# Editing a minibinder against a Desulfovibrionales cofactor biosynthesis protein

The target was a dinitrogenase iron-molybdenum cofactor biosynthesis domain-containing protein from Desulfovibrionales.

Target sequence: MTMIVAFCLWGNRIAPRYDHSQTVWIVTLEKGKLIHETTLVTEHLEPMILCKTVAAHAVDTLICGGVLDPCRKILVRSGVTIIDNIIGSSRAVLQQFLTGMLLPGTVVD

Starting binder: MTRRERVEKAIEGFPEYLRKYTTNLANLAEQKRAKGKSDAEIKRKVLSYAADTEFGPEKIEKALEIYFE

This is the structural model for those sequences.
Amino acid sequence: MTMIVAFCLWGNRIAPRYDHSQTVWIVTLEKGKLIHETTLVTEHLEPMILCKTVAAHAVDTLICGGVLDPCRKILVRSGVTIIDNIIGSSRAVLQQFLTGMLLPGTVVD
Amino acid sequence: MTRRERVEKAIEGFPEYLRKYTTNLANLAEQKRAKGKSDAEIKRKVLSYAADTEFGPEKIEKALEIYFE
């Protein structure tokens, strides 16, 4: 079974606000191994277009900083699990996610 | 007032996402302090997160410095 996880980034860290990200890093995981990854450039996307784009990529879980309504509602209705208010580098956050220890509000140091 | 309480008061006027962001970093500082890390080491690490935000670092940085006062 595969899982698609998206990370809203500014540089190599989770962006404090999901809709002010430079990129969205989308990884495909199978049995805890990264089997595919892509990066979307999102710096100039409007917030509503960004959240619809995440939903259209069949993302299972979005890992991000703050996420506001109405974008939160759109993502949840599309079946996206949101782990929000995360602080940390993209790679460290992925590793913590893989251990099952990433909860909303986690600071990965 | 505790260190975290002073930070919470300073950020009452922040948008919700910034309050949560700043609170999470203050909580990280508290956790590191409980583990015996020096204030200088904690401050450098915690403020490094503030300096890398797209919102400009100064608002968050100023609030977090209150933790160490």

Every structure and outcome here reflects a model's prediction of the interface, not a lab measurement.

## Helix 2 and the loop after helix 3

The first candidate carried K20S+Y21K, both in the binder's helix 2. Lys20 had rested against the target's Asn85, and Tyr21 against its Pro16 and Ile87. With these edits present, the binder's predicted hold on the target loosened sharply. No reliable pose emerged, and the starting design remained the incumbent. A charged lysine is probably a poor substitute for a ring lying on two nonpolar residues, though the serine may have contributed too.

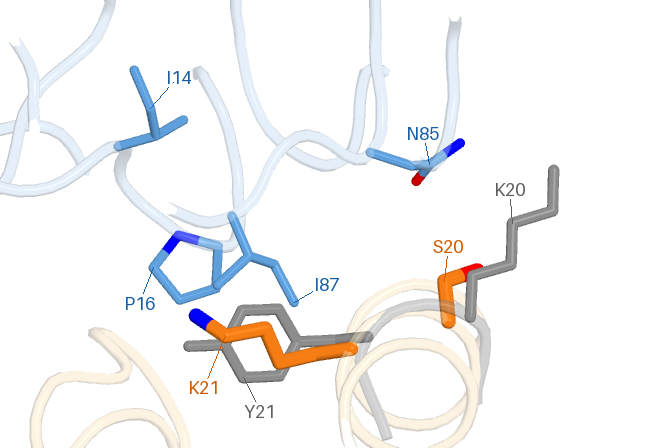
Y21K and K20S laid onto the earlier pose near target Ile14, Pro16, Asn85 and Ile87, with old side chains in gray, new ones in orange and target residues in blue. Here and below, any dashes link polar atoms that lie close in one sampled model; the text counts only contacts that most of the models share.

Next came Y21M+E54Q. Besides replacing the same tyrosine, this changed binder Glu54, a loop residue that only grazed the target's Arg17 and His20. Following these edits, the complex showed severely impaired binding in the prediction, and they were dropped. Again the binder could not be placed with confidence. Methionine is hydrophobic but lacks a flat, rigid face, while glutamine gives up the negative charge near Arg17, so either edit could have been responsible.

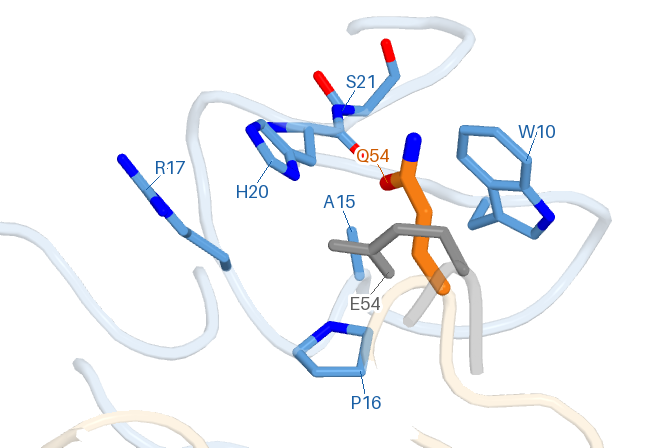
E54Q laid onto the earlier pose, with target Trp10, Pro16, Arg17 and His20 among the residues drawn.

F55L changed the next binder residue in that loop, a phenylalanine with no consistent target contact. What it did to predicted binding was weaken it, so the incumbent stood. Leu55 actually picked up a contact with the target's Pro16, which left the loss unexplained by the contacts.

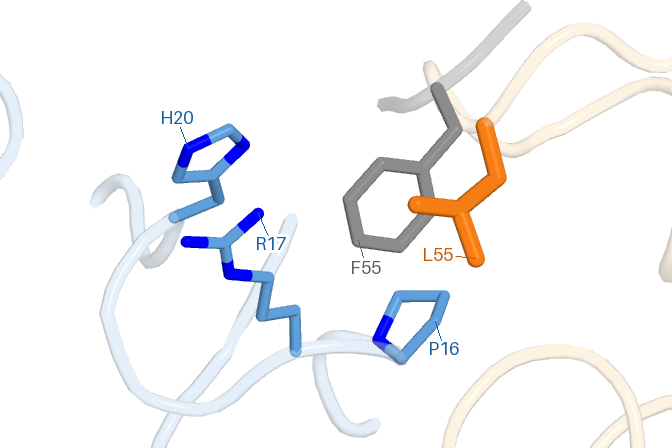
F55L beside target Pro16, Arg17 and His20.

## Around the target's Val107 and Asp109

L28Y+F55I paired a different edit at that loop position with one in helix 2, where binder Leu28 lay against the target's Val107 and Asp109. With both in place, the modelled hold tightened, and this candidate became the incumbent.

Tyr28 kept both neighbors and added a hydrogen bond to Asp109, while Ile55 made no lasting contact. Binder Leu25 now reached target Val107, and binder Tyr49 reached target Gly88. In exchange, Asp109 lost its salt bridge to binder Lys45 and its hydrogen bond to Tyr49, and binder Lys20 left target Asn85. A ring tipped with a hydroxyl plausibly suits a valine next to an aspartate, but this candidate alone could not apportion credit between the edits.

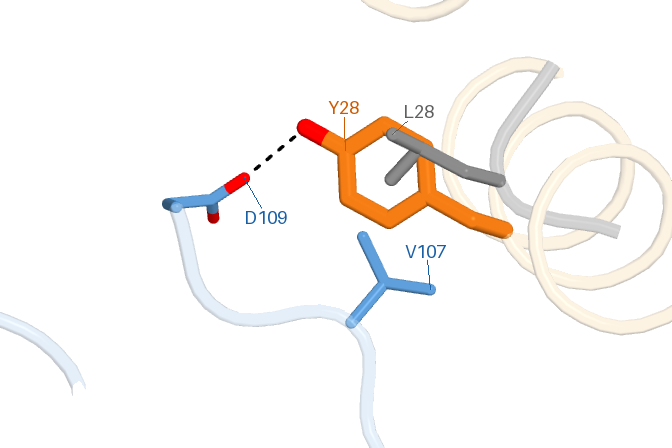
L28Y beside target Val107 and Asp109.

K45A shortened the binder's helix 3 lysine, which by then only brushed the target's Asp109. Following this edit, computed binding was impaired, and the lysine was kept. Ala45 had no persistent contact with the target. A positive charge near an aspartate may help even when it is not held in a salt bridge.

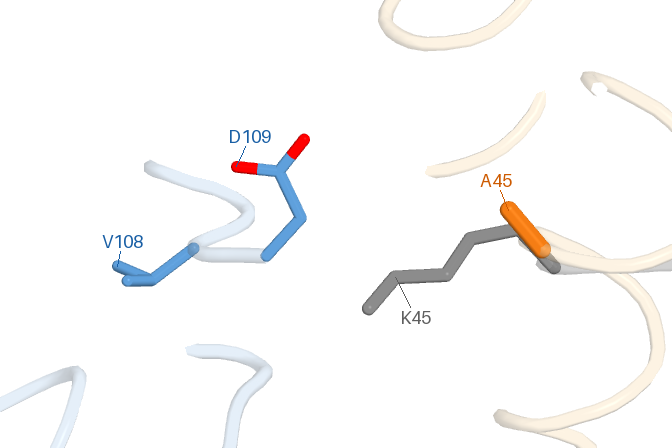
K45A near target Val108 and Asp109.

## The nonpolar patch and its borders

Y17F removed the hydroxyl from binder Tyr17, which sat in helix 2 against the target's Pro16 and Arg17. The predicted effect was to weaken binding greatly, and the edit was discarded. Phe17 touched the same residues. Elsewhere, the target's Arg13 gained a salt bridge with binder Asp52 and lost its hydrogen bond to the backbone of binder Ser48. The hydroxyl seemed to matter, although these contacts did not show why.

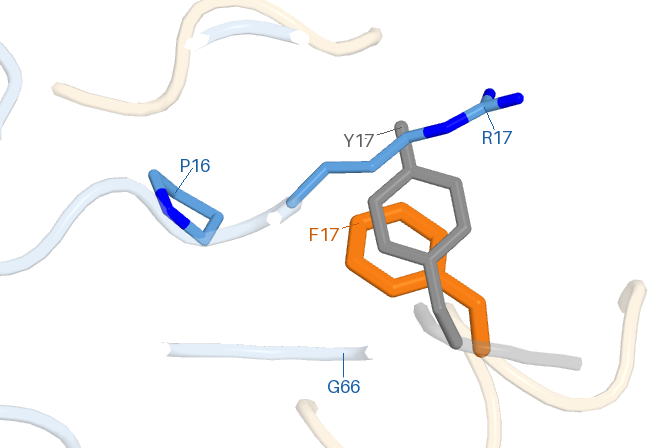
Y17F beside target Pro16, Arg17 and Gly66.

In L25V+K45H, the binder's Leu25 had been lying on target Ile87 and Val107, and Lys45 was at the fringe of target Asp109. Once both were replaced, the expected hold became far looser, leaving the incumbent in place. There was no dependable pose to inspect. Valine has less reach and is less comfortable in a helix than leucine, and histidine is mostly uncharged at neutral pH, so both were plausible culprits.

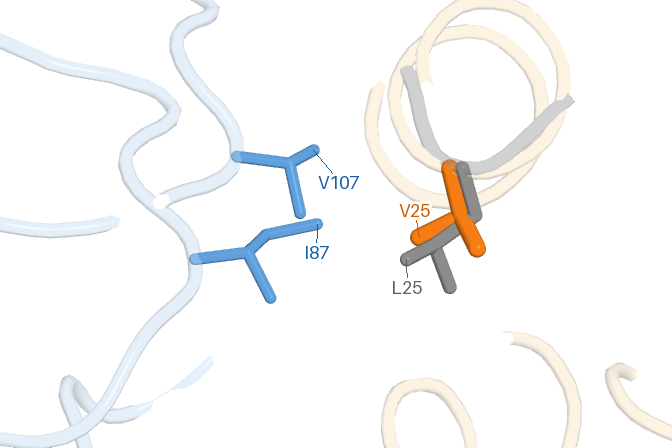
L25V laid onto the earlier pose near target Ile87 and Val107.

Y28L restored the original leucine while keeping Ile55, removing the binder tyrosine that contacted target Val107 and hydrogen-bonded to Asp109. After this edit, the complex showed much poorer predicted binding, so Tyr28 stayed.

Leu28 touched only Val107. Binder Lys45 and Tyr49 recovered their polar interactions with Asp109, while Leu25 lost target Val107 and Tyr49 lost target Gly88. This candidate isolated position 28 and suggested that the tyrosine had driven the earlier gain. Apparently the recovered interactions could not replace it.

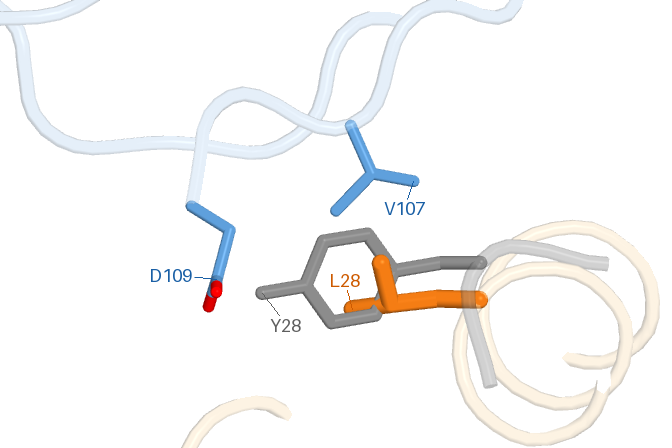
Y28L beside target Val107 and Asp109.

## Helix 3 and the target's Arg13

Y49W enlarged an aromatic in the binder's helix 3, where Tyr49 had leaned on the target's Arg13, Ile87 and Gly88. What this did to modelled binding was strengthen it, and the candidate took over as incumbent.

Trp49 stayed on Arg13 but traded Ile87 and Gly88 for Val107 and Asp109. Binder Lys45 regained its salt bridge to Asp109, Thr53 met target Arg13, and Lys20 returned to target Asn85. The contact between Leu25 and Val107 disappeared, as did the backbone hydrogen bond from Ser48 to Arg13. The broader indole probably helped by spanning from the arginine, a common partner for aromatic faces, to the patch that Tyr28 occupied.

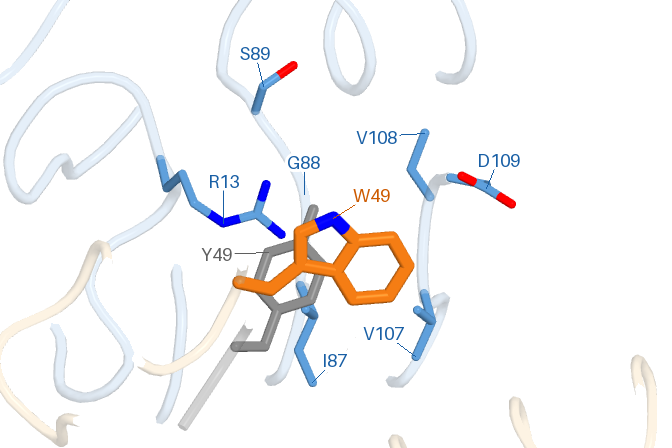
Y49W, with target Arg13, Ile87, Gly88, Val107 and Asp109 among the residues drawn.

## Contacts along helix 2

Y21I+E54V put branched, nonpolar side chains at two binder positions. Tyr21 had covered target Pro16 and Ile87, and in this incumbent Glu54 lay against target Trp10 and His20, hydrogen-bonding to the histidine. With the pair present, the predicted hold slackened drastically, and neither edit was kept. The model settled on no trustworthy pose. Every candidate lacking Tyr21 had now fared badly, which hinted that its ring was needed, but each had carried a second edit.

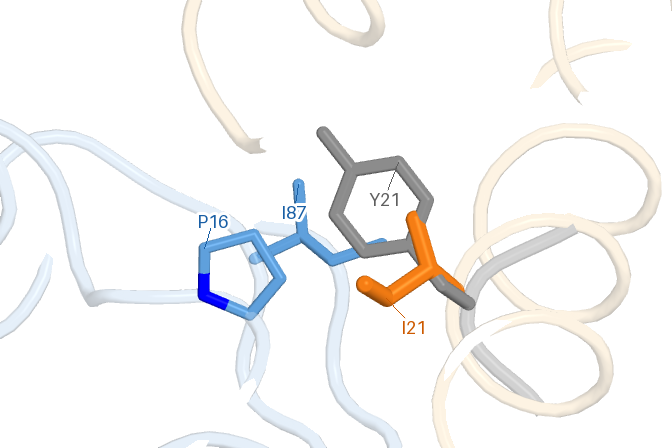
Y21I laid onto the earlier pose near target Pro16 and Ile87.

K20H replaced the binder lysine that rested on the target's Asn85. Following this edit, the complex showed improved binding in the model, making it the new incumbent. Binder His20 also rested on Asn85, so the contacts offered no clear explanation. A compact ring may simply sit against an amide more steadily than a long, flexible lysine does.

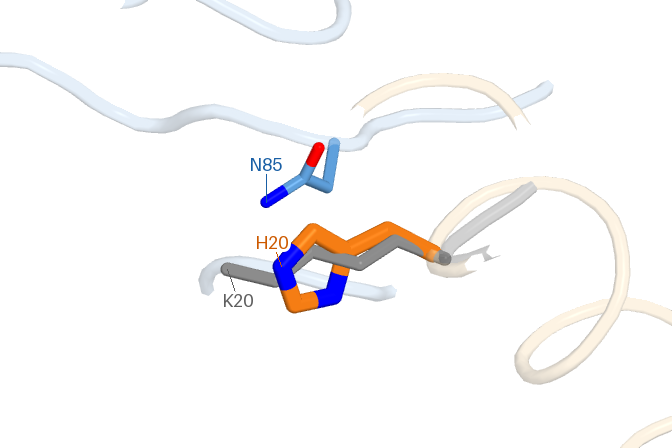
K20H beside target Asn85.

Y28D put an aspartate where the binder's tyrosine met target Val107 and donated a hydrogen bond to Asp109. Its computed effect was a large weakening of binding, and the incumbent was unchanged.

Asp28 still touched Val107, but its negative charge sat close to that of Asp109. The salt bridge from binder Lys45 broke, and Trp49 shifted from target Val107 and Asp109 to Ile87 and Gly88, while binder Leu25 regained Val107. Repulsion likely added to the cost of losing the tyrosine, which had already been high with neutral leucine.

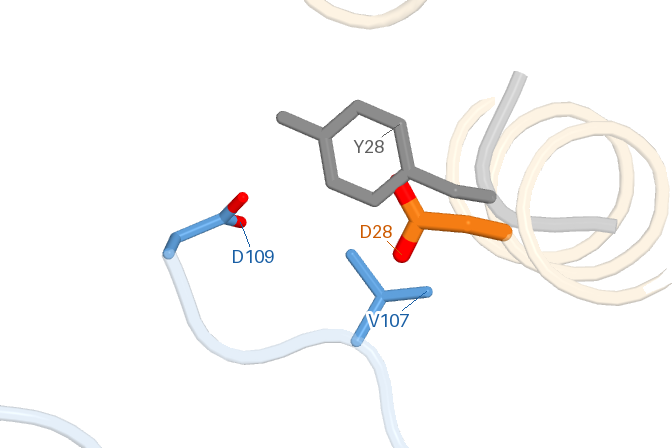
Y28D beside target Val107 and Asp109.

Y28I+K45Y changed two of the binder's partners for target Asp109: the hydrogen-bonding Tyr28, which also touched Val107, and the salt-bridging Lys45. With these substitutions, the expected hold loosened a great deal, and they were set aside. No credible pose was found. Isoleucine cannot hydrogen-bond through its side chain, and a tyrosine at 45 brings no positive charge, so the aspartate was probably left poorly matched.

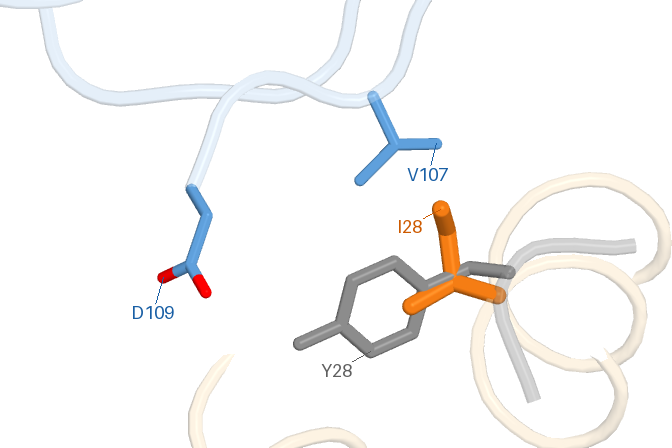
Y28I near target Val107 and Asp109.

N24M+Y28V combined another replacement for Tyr28 with an edit one helical turn away. Binder Asn24 had hydrogen-bonded to the backbone of target Asn85 and nestled against Gly105. Following the pair, predicted binding was badly impaired, and the incumbent stayed. The binder's placement was too uncertain to read contacts from. Neither new side chain could reproduce the hydrogen bond it replaced, but since losing Tyr28 was costly by itself, this said little about Asn24.

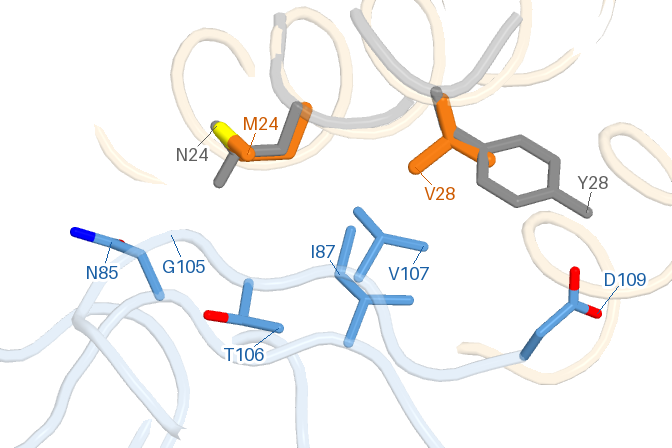
N24M and Y28V laid onto the earlier pose, with target Asn85, Gly105, Val107 and Asp109 among the residues drawn.

## The edges of the interface

E16Y replaced the binder's Glu16, which lay in helix 2 against the target's Leu68. What it did to predicted binding was weaken it, so the glutamate remained. Tyr16 kept Leu68, reached target Gly66 and hydrogen-bonded to target Asn85. Those contacts did not account for the decline, a reminder that touching more of the target need not improve a design.

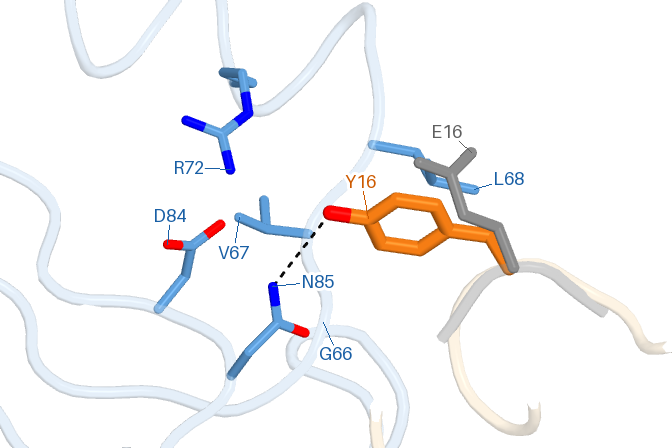
E16Y, with target Gly66, Leu68 and Asn85 among the residues drawn.

E54L altered only the binder's loop glutamate, which contacted target Trp10 and hydrogen-bonded to target His20. With leucine there, the modelled hold was far looser, and the edit was not carried forward.

Leu54 retained Trp10 but lost the histidine. Binder Tyr17 came off target Pro16, and binder Asp52 and Thr53 stopped packing against target Arg13, although Asp52 formed a salt bridge with it and Ile55 met target Arg17. The carboxylate probably helped position this loop. That would also fit the poor candidates containing glutamine or valine here, though both had lost Tyr21 as well.

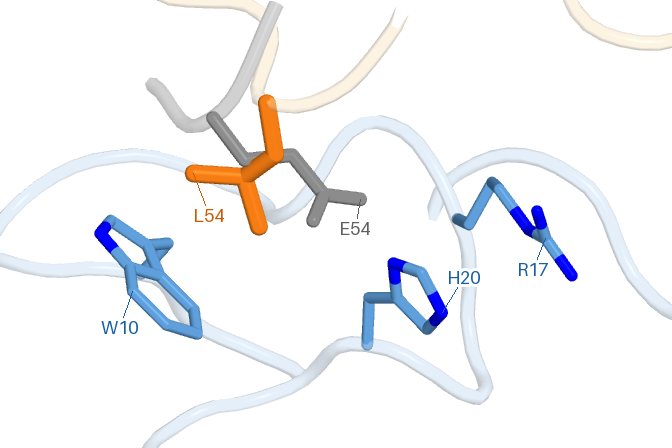
E54L beside target Trp10, Arg17 and His20.

## Back at the target's Asp109

Y28E offered a longer acid in place of binder Tyr28, still the partner of target Val107 and Asp109. Following this edit, computed binding fell steeply, and the incumbent was retained. No convincing pose came out. As with aspartate, the likely trouble was losing both the ring and its hydrogen-bond donor while bringing negative charge toward Asp109.

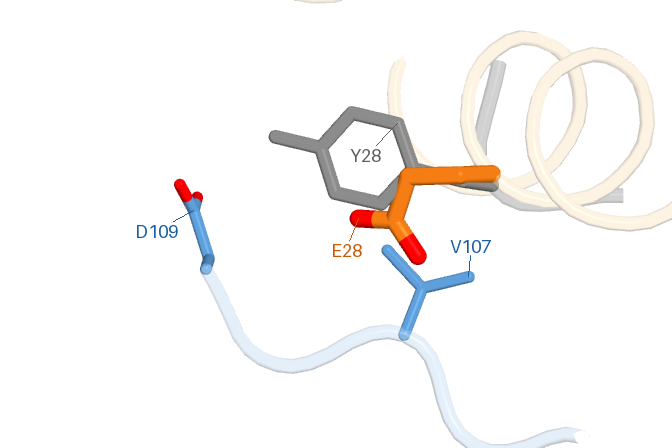
Y28E near target Val107 and Asp109.

## What this target wants

The best design overall carried K20H+L28Y+Y49W+F55I. It was predicted to bind far better than the starting design, with a confidently modelled interface.

Final binder: MTRRERVEKAIEGFPEYLRHYTTNLANYAEQKRAKGKSDAEIKRKVLSWAADTEIGPEKIEKALEIYFE

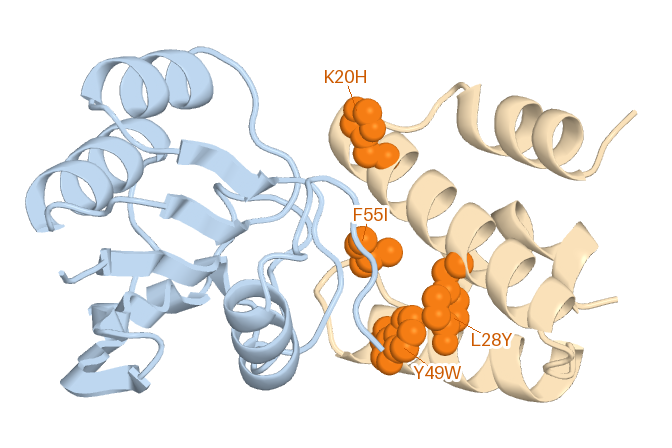
The whole final complex, with the target in pale blue, the binder in pale orange and side chains that differ from the start as orange spheres.

The predictions favored aromatics around the target's Val107 and Asp109. Binder position 28 had the clearest preference, for a tyrosine that could both cover the valine and hydrogen-bond to the aspartate. Tryptophan at 49 linked that patch to target Arg13. Binder Lys45 and Lys32 supplied salt bridges to Asp109, although Lys32 was never varied.

Along the rest of helix 2, the predictions favored Tyr17, hydroxyl included, on target Pro16 and Arg17, histidine over lysine at 20 against target Asn85, and glutamate over tyrosine at 16. Binder Tyr21 and Leu25 covered target Ile87, and Asn24 bonded to the backbone of target Asn85. These three looked worth keeping, but were only ever changed in pairs with other edits. In the binder's loop, Glu54 was favored as a polar partner for target His20. Ile55 ended up against target Pro16 without any demonstrated benefit of its own.

The changes to avoid, by these predictions, were acidic or aliphatic residues at binder position 28, removing the charge at 45, stripping the hydroxyl from 17 and making 54 hydrophobic.